Scientist: The target is the antitoxin of a RelE/RelB toxin-antitoxin system from Thermoactinomyces, or possibly one domain of it: MQALLATEVRRNWSSVFDSVVRQKPQPIRKNRDHAWLINDQQLKDVLSRYRFTLKYEVDETGAYCGYLEEIDIVCDAPNLKELKKEVACDLIEYAKEYMEDFQLYYVAPNRKKHFPYVLHVLNQNNIQEVAALLDAEMEGA

The starting design is a 91-residue minibinder: MKKKEVRLYVAKNSKLSEENKKKIIEIVKKSKSFEELAEKLKNFFYELLGPGVPIRVKIRKDSLIVTVFNKRIIRLFIYSKKGKIYVKLSD

Where do they meet?

Colleague: The binder's strands and loops face an acidic target surface, including D59, D72, D76, D90, E93, E97 and D101, with nonpolar footholds at V74, Y94, L104 and Y105. All structures and binding effects here are computed, not measured.

Scientist: Each candidate is compared with the baseline, the best design so far. What does S90G do to the binder?

Colleague: It is predicted to improve binding. Serine, on the fifth strand, touches target D72 and hydrogen-bonds to target R111 through both side chain and backbone. Glycine keeps only the backbone bond. The binder resettles, perhaps because it has more room, and its R7 and Y9 reach target E57 and Y67. This becomes the baseline.

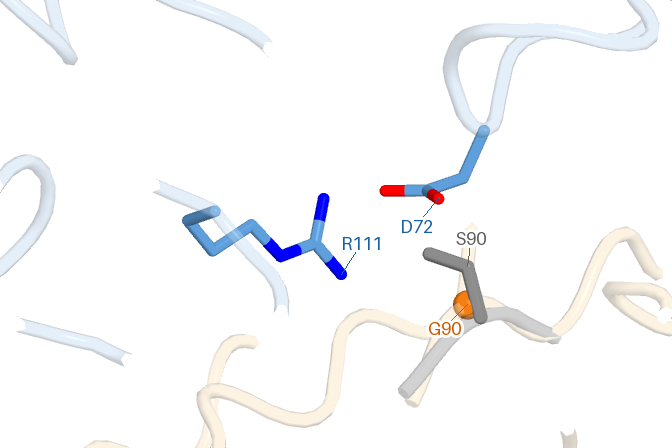
S90G near target D72 and R111, with the old binder overlaid on the new pose; old side chains are gray, new ones orange and target residues blue. Dashes in these pictures mark polar contacts in a single prediction; the text follows the consensus of the predictions, so the two can differ.

Scientist: What about Y79W, on the fourth strand?

Colleague: Predicted binding is reduced. Tyrosine lies against target V74, C75 and D76 and hydrogen-bonds to D76. Tryptophan retains only V74, so its larger ring probably fits this strand poorly.

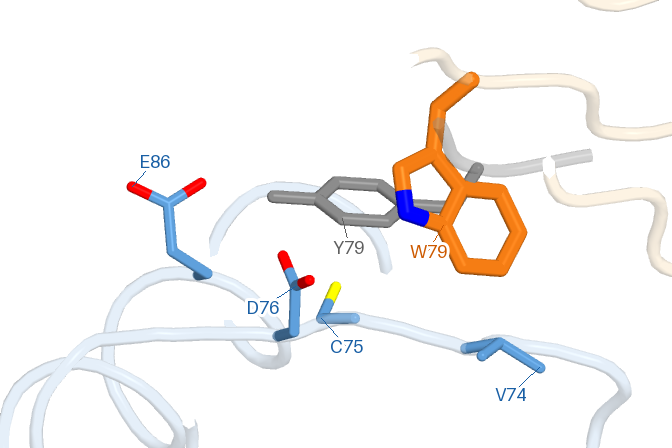
Y79W with target V74, C75, D76 and E86.

Scientist: And R7Y, R72K and R75F together?

Colleague: A large predicted loss, with no reliable placement of the binder. In the baseline, binder R7 and R75 form salt bridges with target E57 and D72, while binder R72 touches target N110. Removing positive charges opposite an acidic surface may be responsible, but the edits can't be separated.

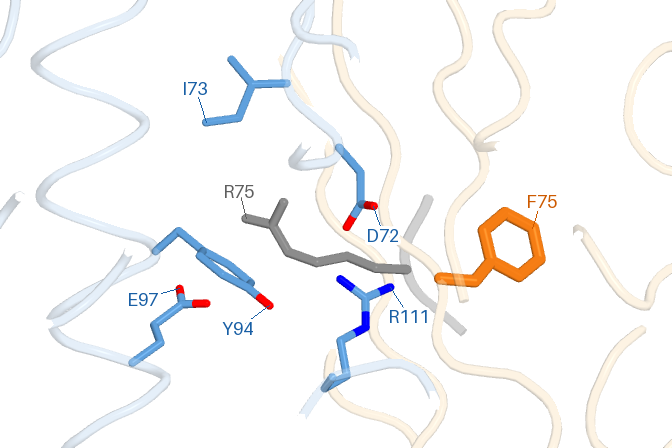
R75F, overlaid on the earlier pose, with target D72, I73, Y94, E97 and R111.

Scientist: How does T67I fare, on the third strand?

Colleague: The modelled interaction gets much weaker. Threonine only grazes target Y105, and isoleucine grazes Y105 and E97. Elsewhere, binder Y9 loses target Y67, and binder F77 loses target D72 and I73. The local contacts don't explain so large an effect.

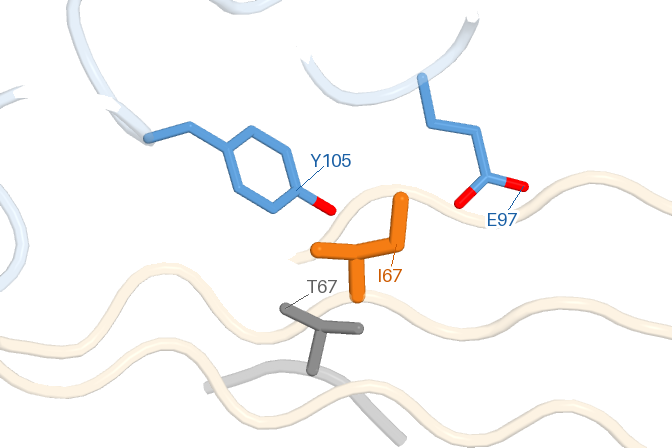
T67I beside target E97 and Y105.

Scientist: What happens with R56H, on the second strand?

Colleague: It is predicted to impair binding severely. Arginine forms a salt bridge with target D101, which the shorter, mostly neutral histidine hardly reaches. Binder K58 and Y79 also lose bonds to target E97 and D76, so the cost may come from a wider disturbance.

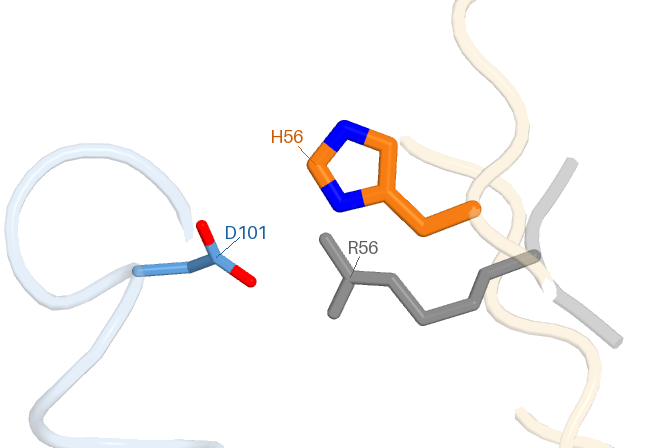
R56H opposite target D101.

Scientist: And R75Y, on the fourth strand?

Colleague: Predicted binding is sharply reduced. Arginine holds target D72 by both its charge and its backbone while resting against target Y94. Tyrosine touches Y94 and E97 but releases D72, and the binder moves. A long, positive side chain seems better able to span this spot.

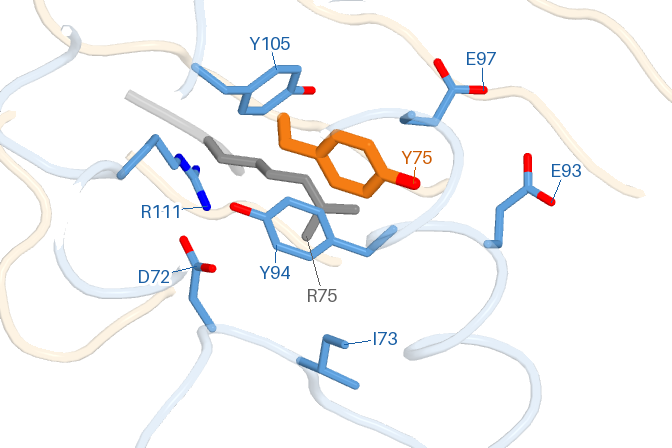
R75Y among target D72, I73, E93, Y94, E97, Y105 and R111.

Scientist: What do Y9I, R60I and K84R give?

Colleague: A predicted loss. On the first strand, I9 keeps target Y67 but drops V74. I60 gives up the salt bridges to target D90 and E93, and R84 switches partners from target D59 to E60. Losing the charge at binder position 60 is a plausible cause, though it isn't isolated.

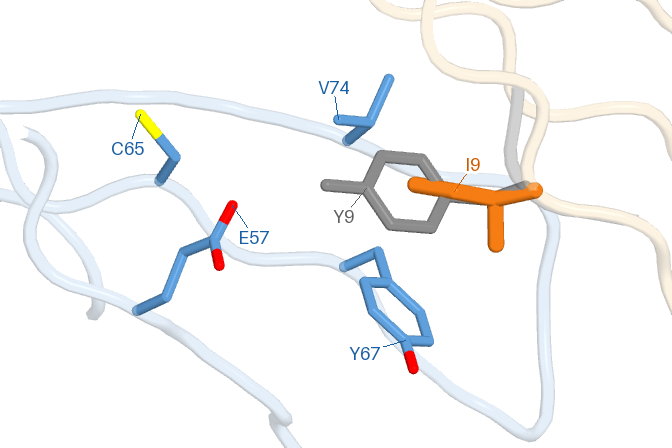
Y9I with target E57, C65, Y67 and V74.

Scientist: How about R60K, F77H and K88R?

Colleague: The modelled interaction gets stronger. K60 preserves the salt bridges to target D90 and E93. H77 loses phenylalanine's contacts with target D72 and D90 but adds a hydrogen bond to the target backbone at V74. On the fifth strand, R88 keeps lysine's contacts and also reaches target I73 and the backbone of E69. The added backbone bonds may help, but credit is shared, and all three edits enter the baseline.

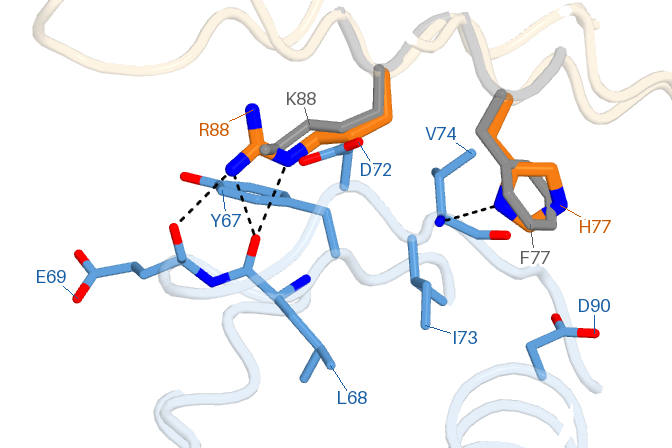
K88R and F77H with target Y67, L68, E69, D72, I73, V74 and D90.

Scientist: What follows from F69Y, R75N and G90D?

Colleague: They are predicted to diminish binding greatly. Y69 touches target L104 and Y105 as phenylalanine does. N75 hydrogen-bonds to target D72 but loses Y94. Aspartate at binder position 90 loses the backbone bond to target R111 and sits near target D72, where the negative charges probably repel. No single edit can be blamed.

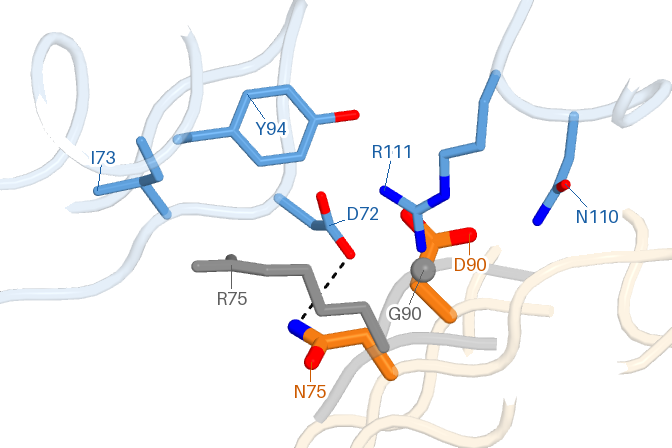
R75N and G90D near target D72, I73, Y94, N110 and R111.

Scientist: And Y79I alone?

Colleague: Predicted binding is essentially unchanged. Isoleucine gives up tyrosine's hydrogen bonds to target E86 and the D76 backbone, but covers V74 as well as C75 and D76. The nonpolar fit seems to compensate. The baseline stays.

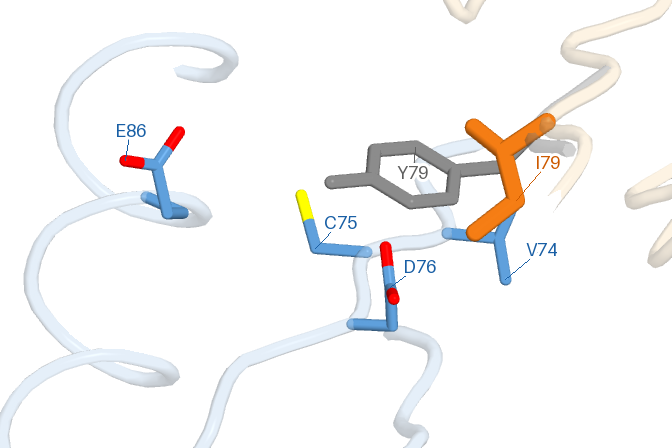
Y79I with target V74, C75, D76 and E86.

Scientist: What about R7K, on the first strand?

Colleague: The modelled interaction is about as strong as before. Lysine makes the same salt bridge to target E57, suggesting either positive side chain serves. The baseline keeps arginine.

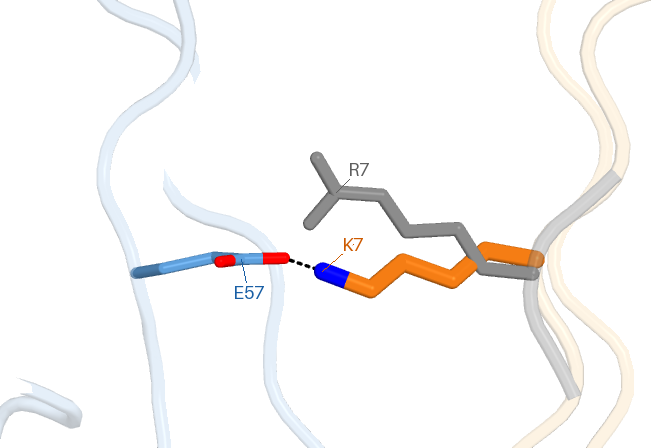
R7K opposite target E57.

Scientist: How do K71R, R72L and Y79W fare?

Colleague: The result is a large predicted loss. In the binder's loop, R71 sits more firmly against target P109, and L72 keeps P109 and N110. W79, however, loses tyrosine's hydrogen bonds and only skims target V74 and D76, and the binder repositions. This echoes the earlier tryptophan candidate, although the loop edits may contribute.

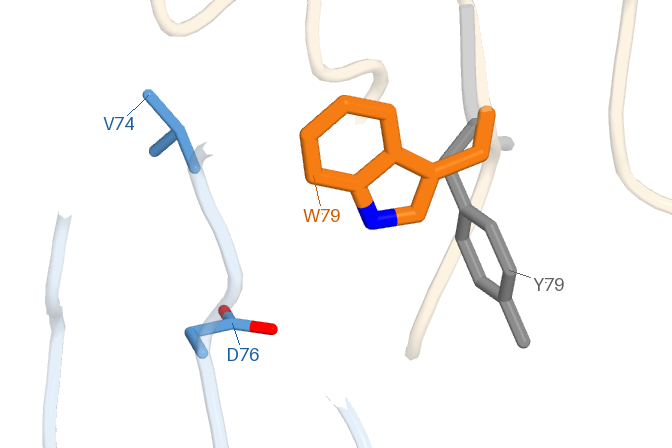
Y79W near target V74 and D76, with the old binder overlaid on the new pose.

Scientist: What does R88T do?

Colleague: It is predicted to impair binding. Threonine stays by target D72 and V74, bonding to the D72 backbone, but loses target Y67 and I73 and the backbone bonds to L68 and E69. It is probably too short to reach them.

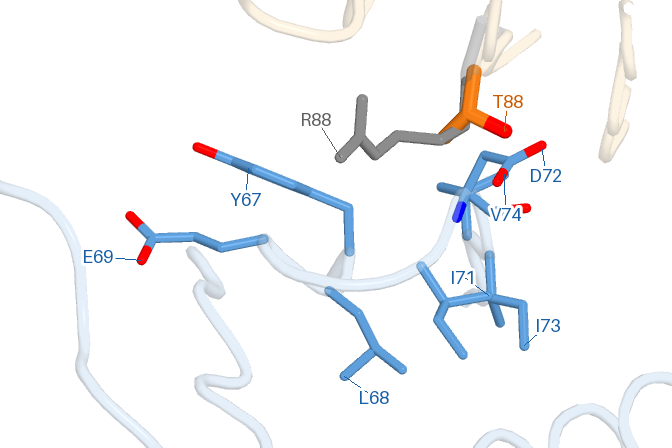
R88T with target Y67, L68, E69, I71, D72, I73 and V74.

Scientist: And R72K, R88Y and L89F?

Colleague: Predicted binding falls steeply. K72 keeps target P109 and N110, while F89 loses leucine's faint contact with target D72. Y88 lies against target D72, I73 and V74 but loses Y67 and the bonds to L68 and E69. Bulk apparently can't replace arginine's hydrogen-bonding tip, though the other edits may matter too.

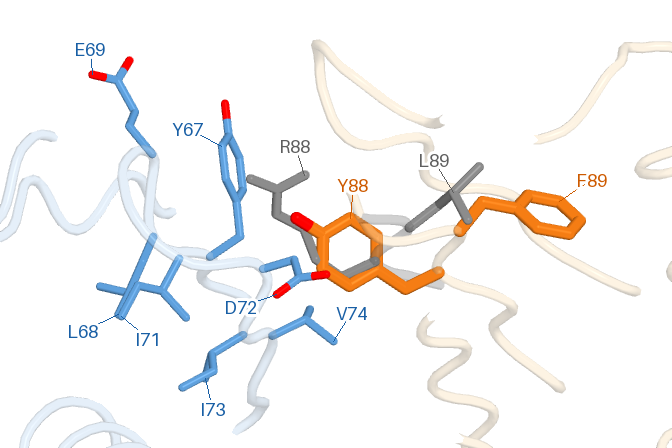
R88Y and L89F with target Y67, L68, E69, I71, D72, I73 and V74.

Scientist: What about K71Y, in the loop?

Colleague: There is no real change in predicted binding. Lysine brushes target A108 and P109. Tyrosine rests against P109, but binder R72 loses that contact, so the effects may cancel. The edit isn't kept.

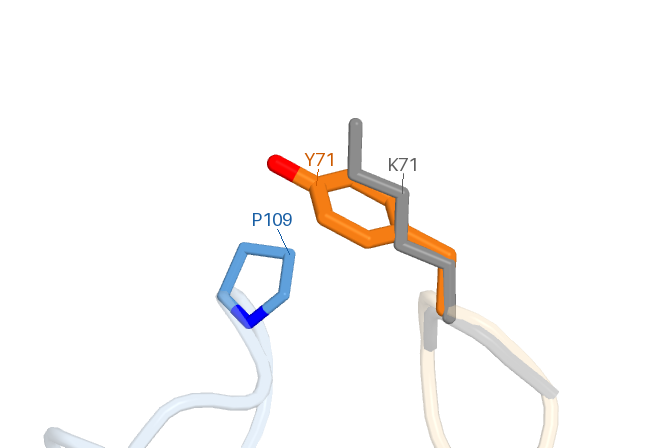
K71Y beside target P109.

Scientist: What happens with K60E, T67I and Y79I?

Colleague: The modelled interaction gets weaker. Glutamate at binder position 60 loses the salt bridges to target D90 and E93, which probably repel it. The binder sits differently, with I67 against target E97 and I79 making no lasting contact. Since Y79I alone is neutral, suspicion falls on the other edits or the combination.

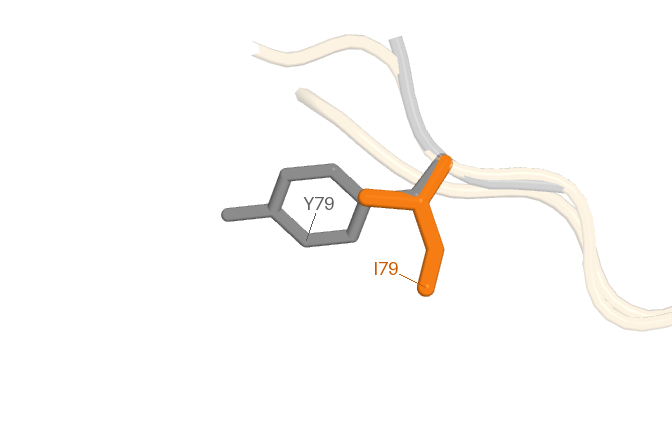
Y79I, with the old binder overlaid on the new pose and no target residue near enough to draw.

Scientist: And Y9I, Y79I and K81R?

Colleague: They are predicted to boost binding. I9 keeps target Y67 while releasing E57 and V74, and I79 trades hydrogen bonds for contact along target V74, C75 and D76. On the fourth strand, K81 merely touches target D76, whereas R81 forms salt bridges with D59 and D76, hydrogen-bonds to T61 and rests against C65. Binder K84 and Y86 now bond to target E57. Arginine's network is a plausible source of the gain, but no candidate isolates it. All three edits join the baseline.

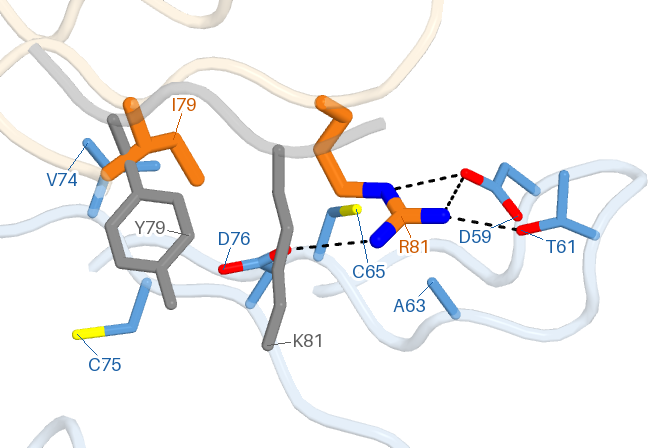
Y79I and K81R with target D59, T61, A63, C65, V74, C75 and D76.

Scientist: What do R56L, F69I and D91E do?

Colleague: Predicted binding stays about level, so the baseline stands. L56 loses target D101, I69 keeps target L104 but not Y105, and E91 retains the backbone bond to target N110. The D101 salt bridge looks dispensable here, so its loss alone may not explain the R56H result.

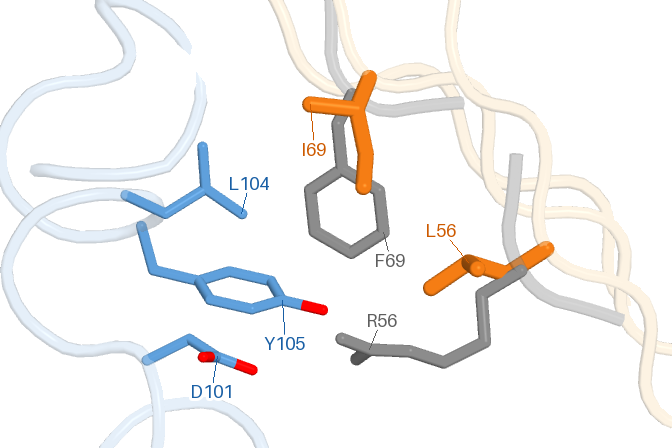
F69I and R56L with target D101, L104 and Y105.

Scientist: Which design is best overall?

Colleague: The one carrying Y9I, R60K, F77H, Y79I, K81R, K88R and S90G, with a confidently modelled interface and a large predicted gain over the start: MKKKEVRLIVAKNSKLSEENKKKIIEIVKKSKSFEELAEKLKNFFYELLGPGVPIRVKIKKDSLIVTVFNKRIIRLHIISRKGKIYVRLGD

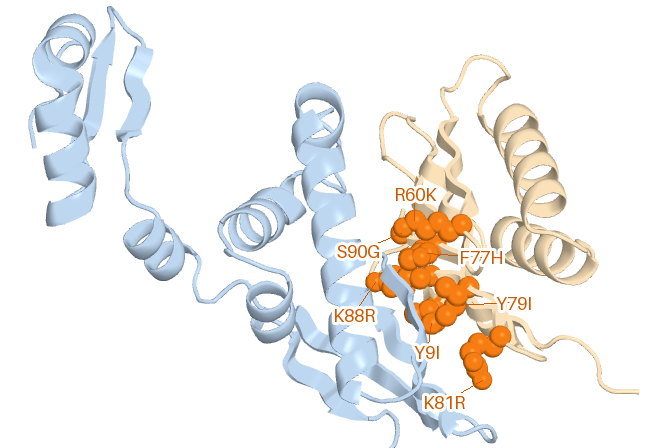
The final complex, with the target pale blue, the binder pale orange and side chains that differ from the start as orange spheres.

Scientist: So what does this target want from a binder?

Colleague: The predictions favor long, positive side chains facing its acids: arginine or lysine at binder position 7 for target E57, lysine at 60 for target D90 and E93, and arginine at 81 for target D59 and D76. They also favor arginine at 75, between target D72 and Y94, and at 88, reaching the target backbone at L68 and E69.

Along the target strand from V74 to D76, the best design uses histidine at 77 and isoleucine at 79, where tyrosine also serves. Glycine at 90 suits the close approach to target R111. Binder I73, never edited, nestles among target L104, Y105, A108 and R111, while position 71 tolerates lysine or tyrosine.

The predictions disfavor tryptophan at 79, tyrosine at 75, threonine at 88, histidine at 56 and isoleucine at 67. Acidic residues at 60 or 90 also look unfavorable, though that evidence comes only from combined edits.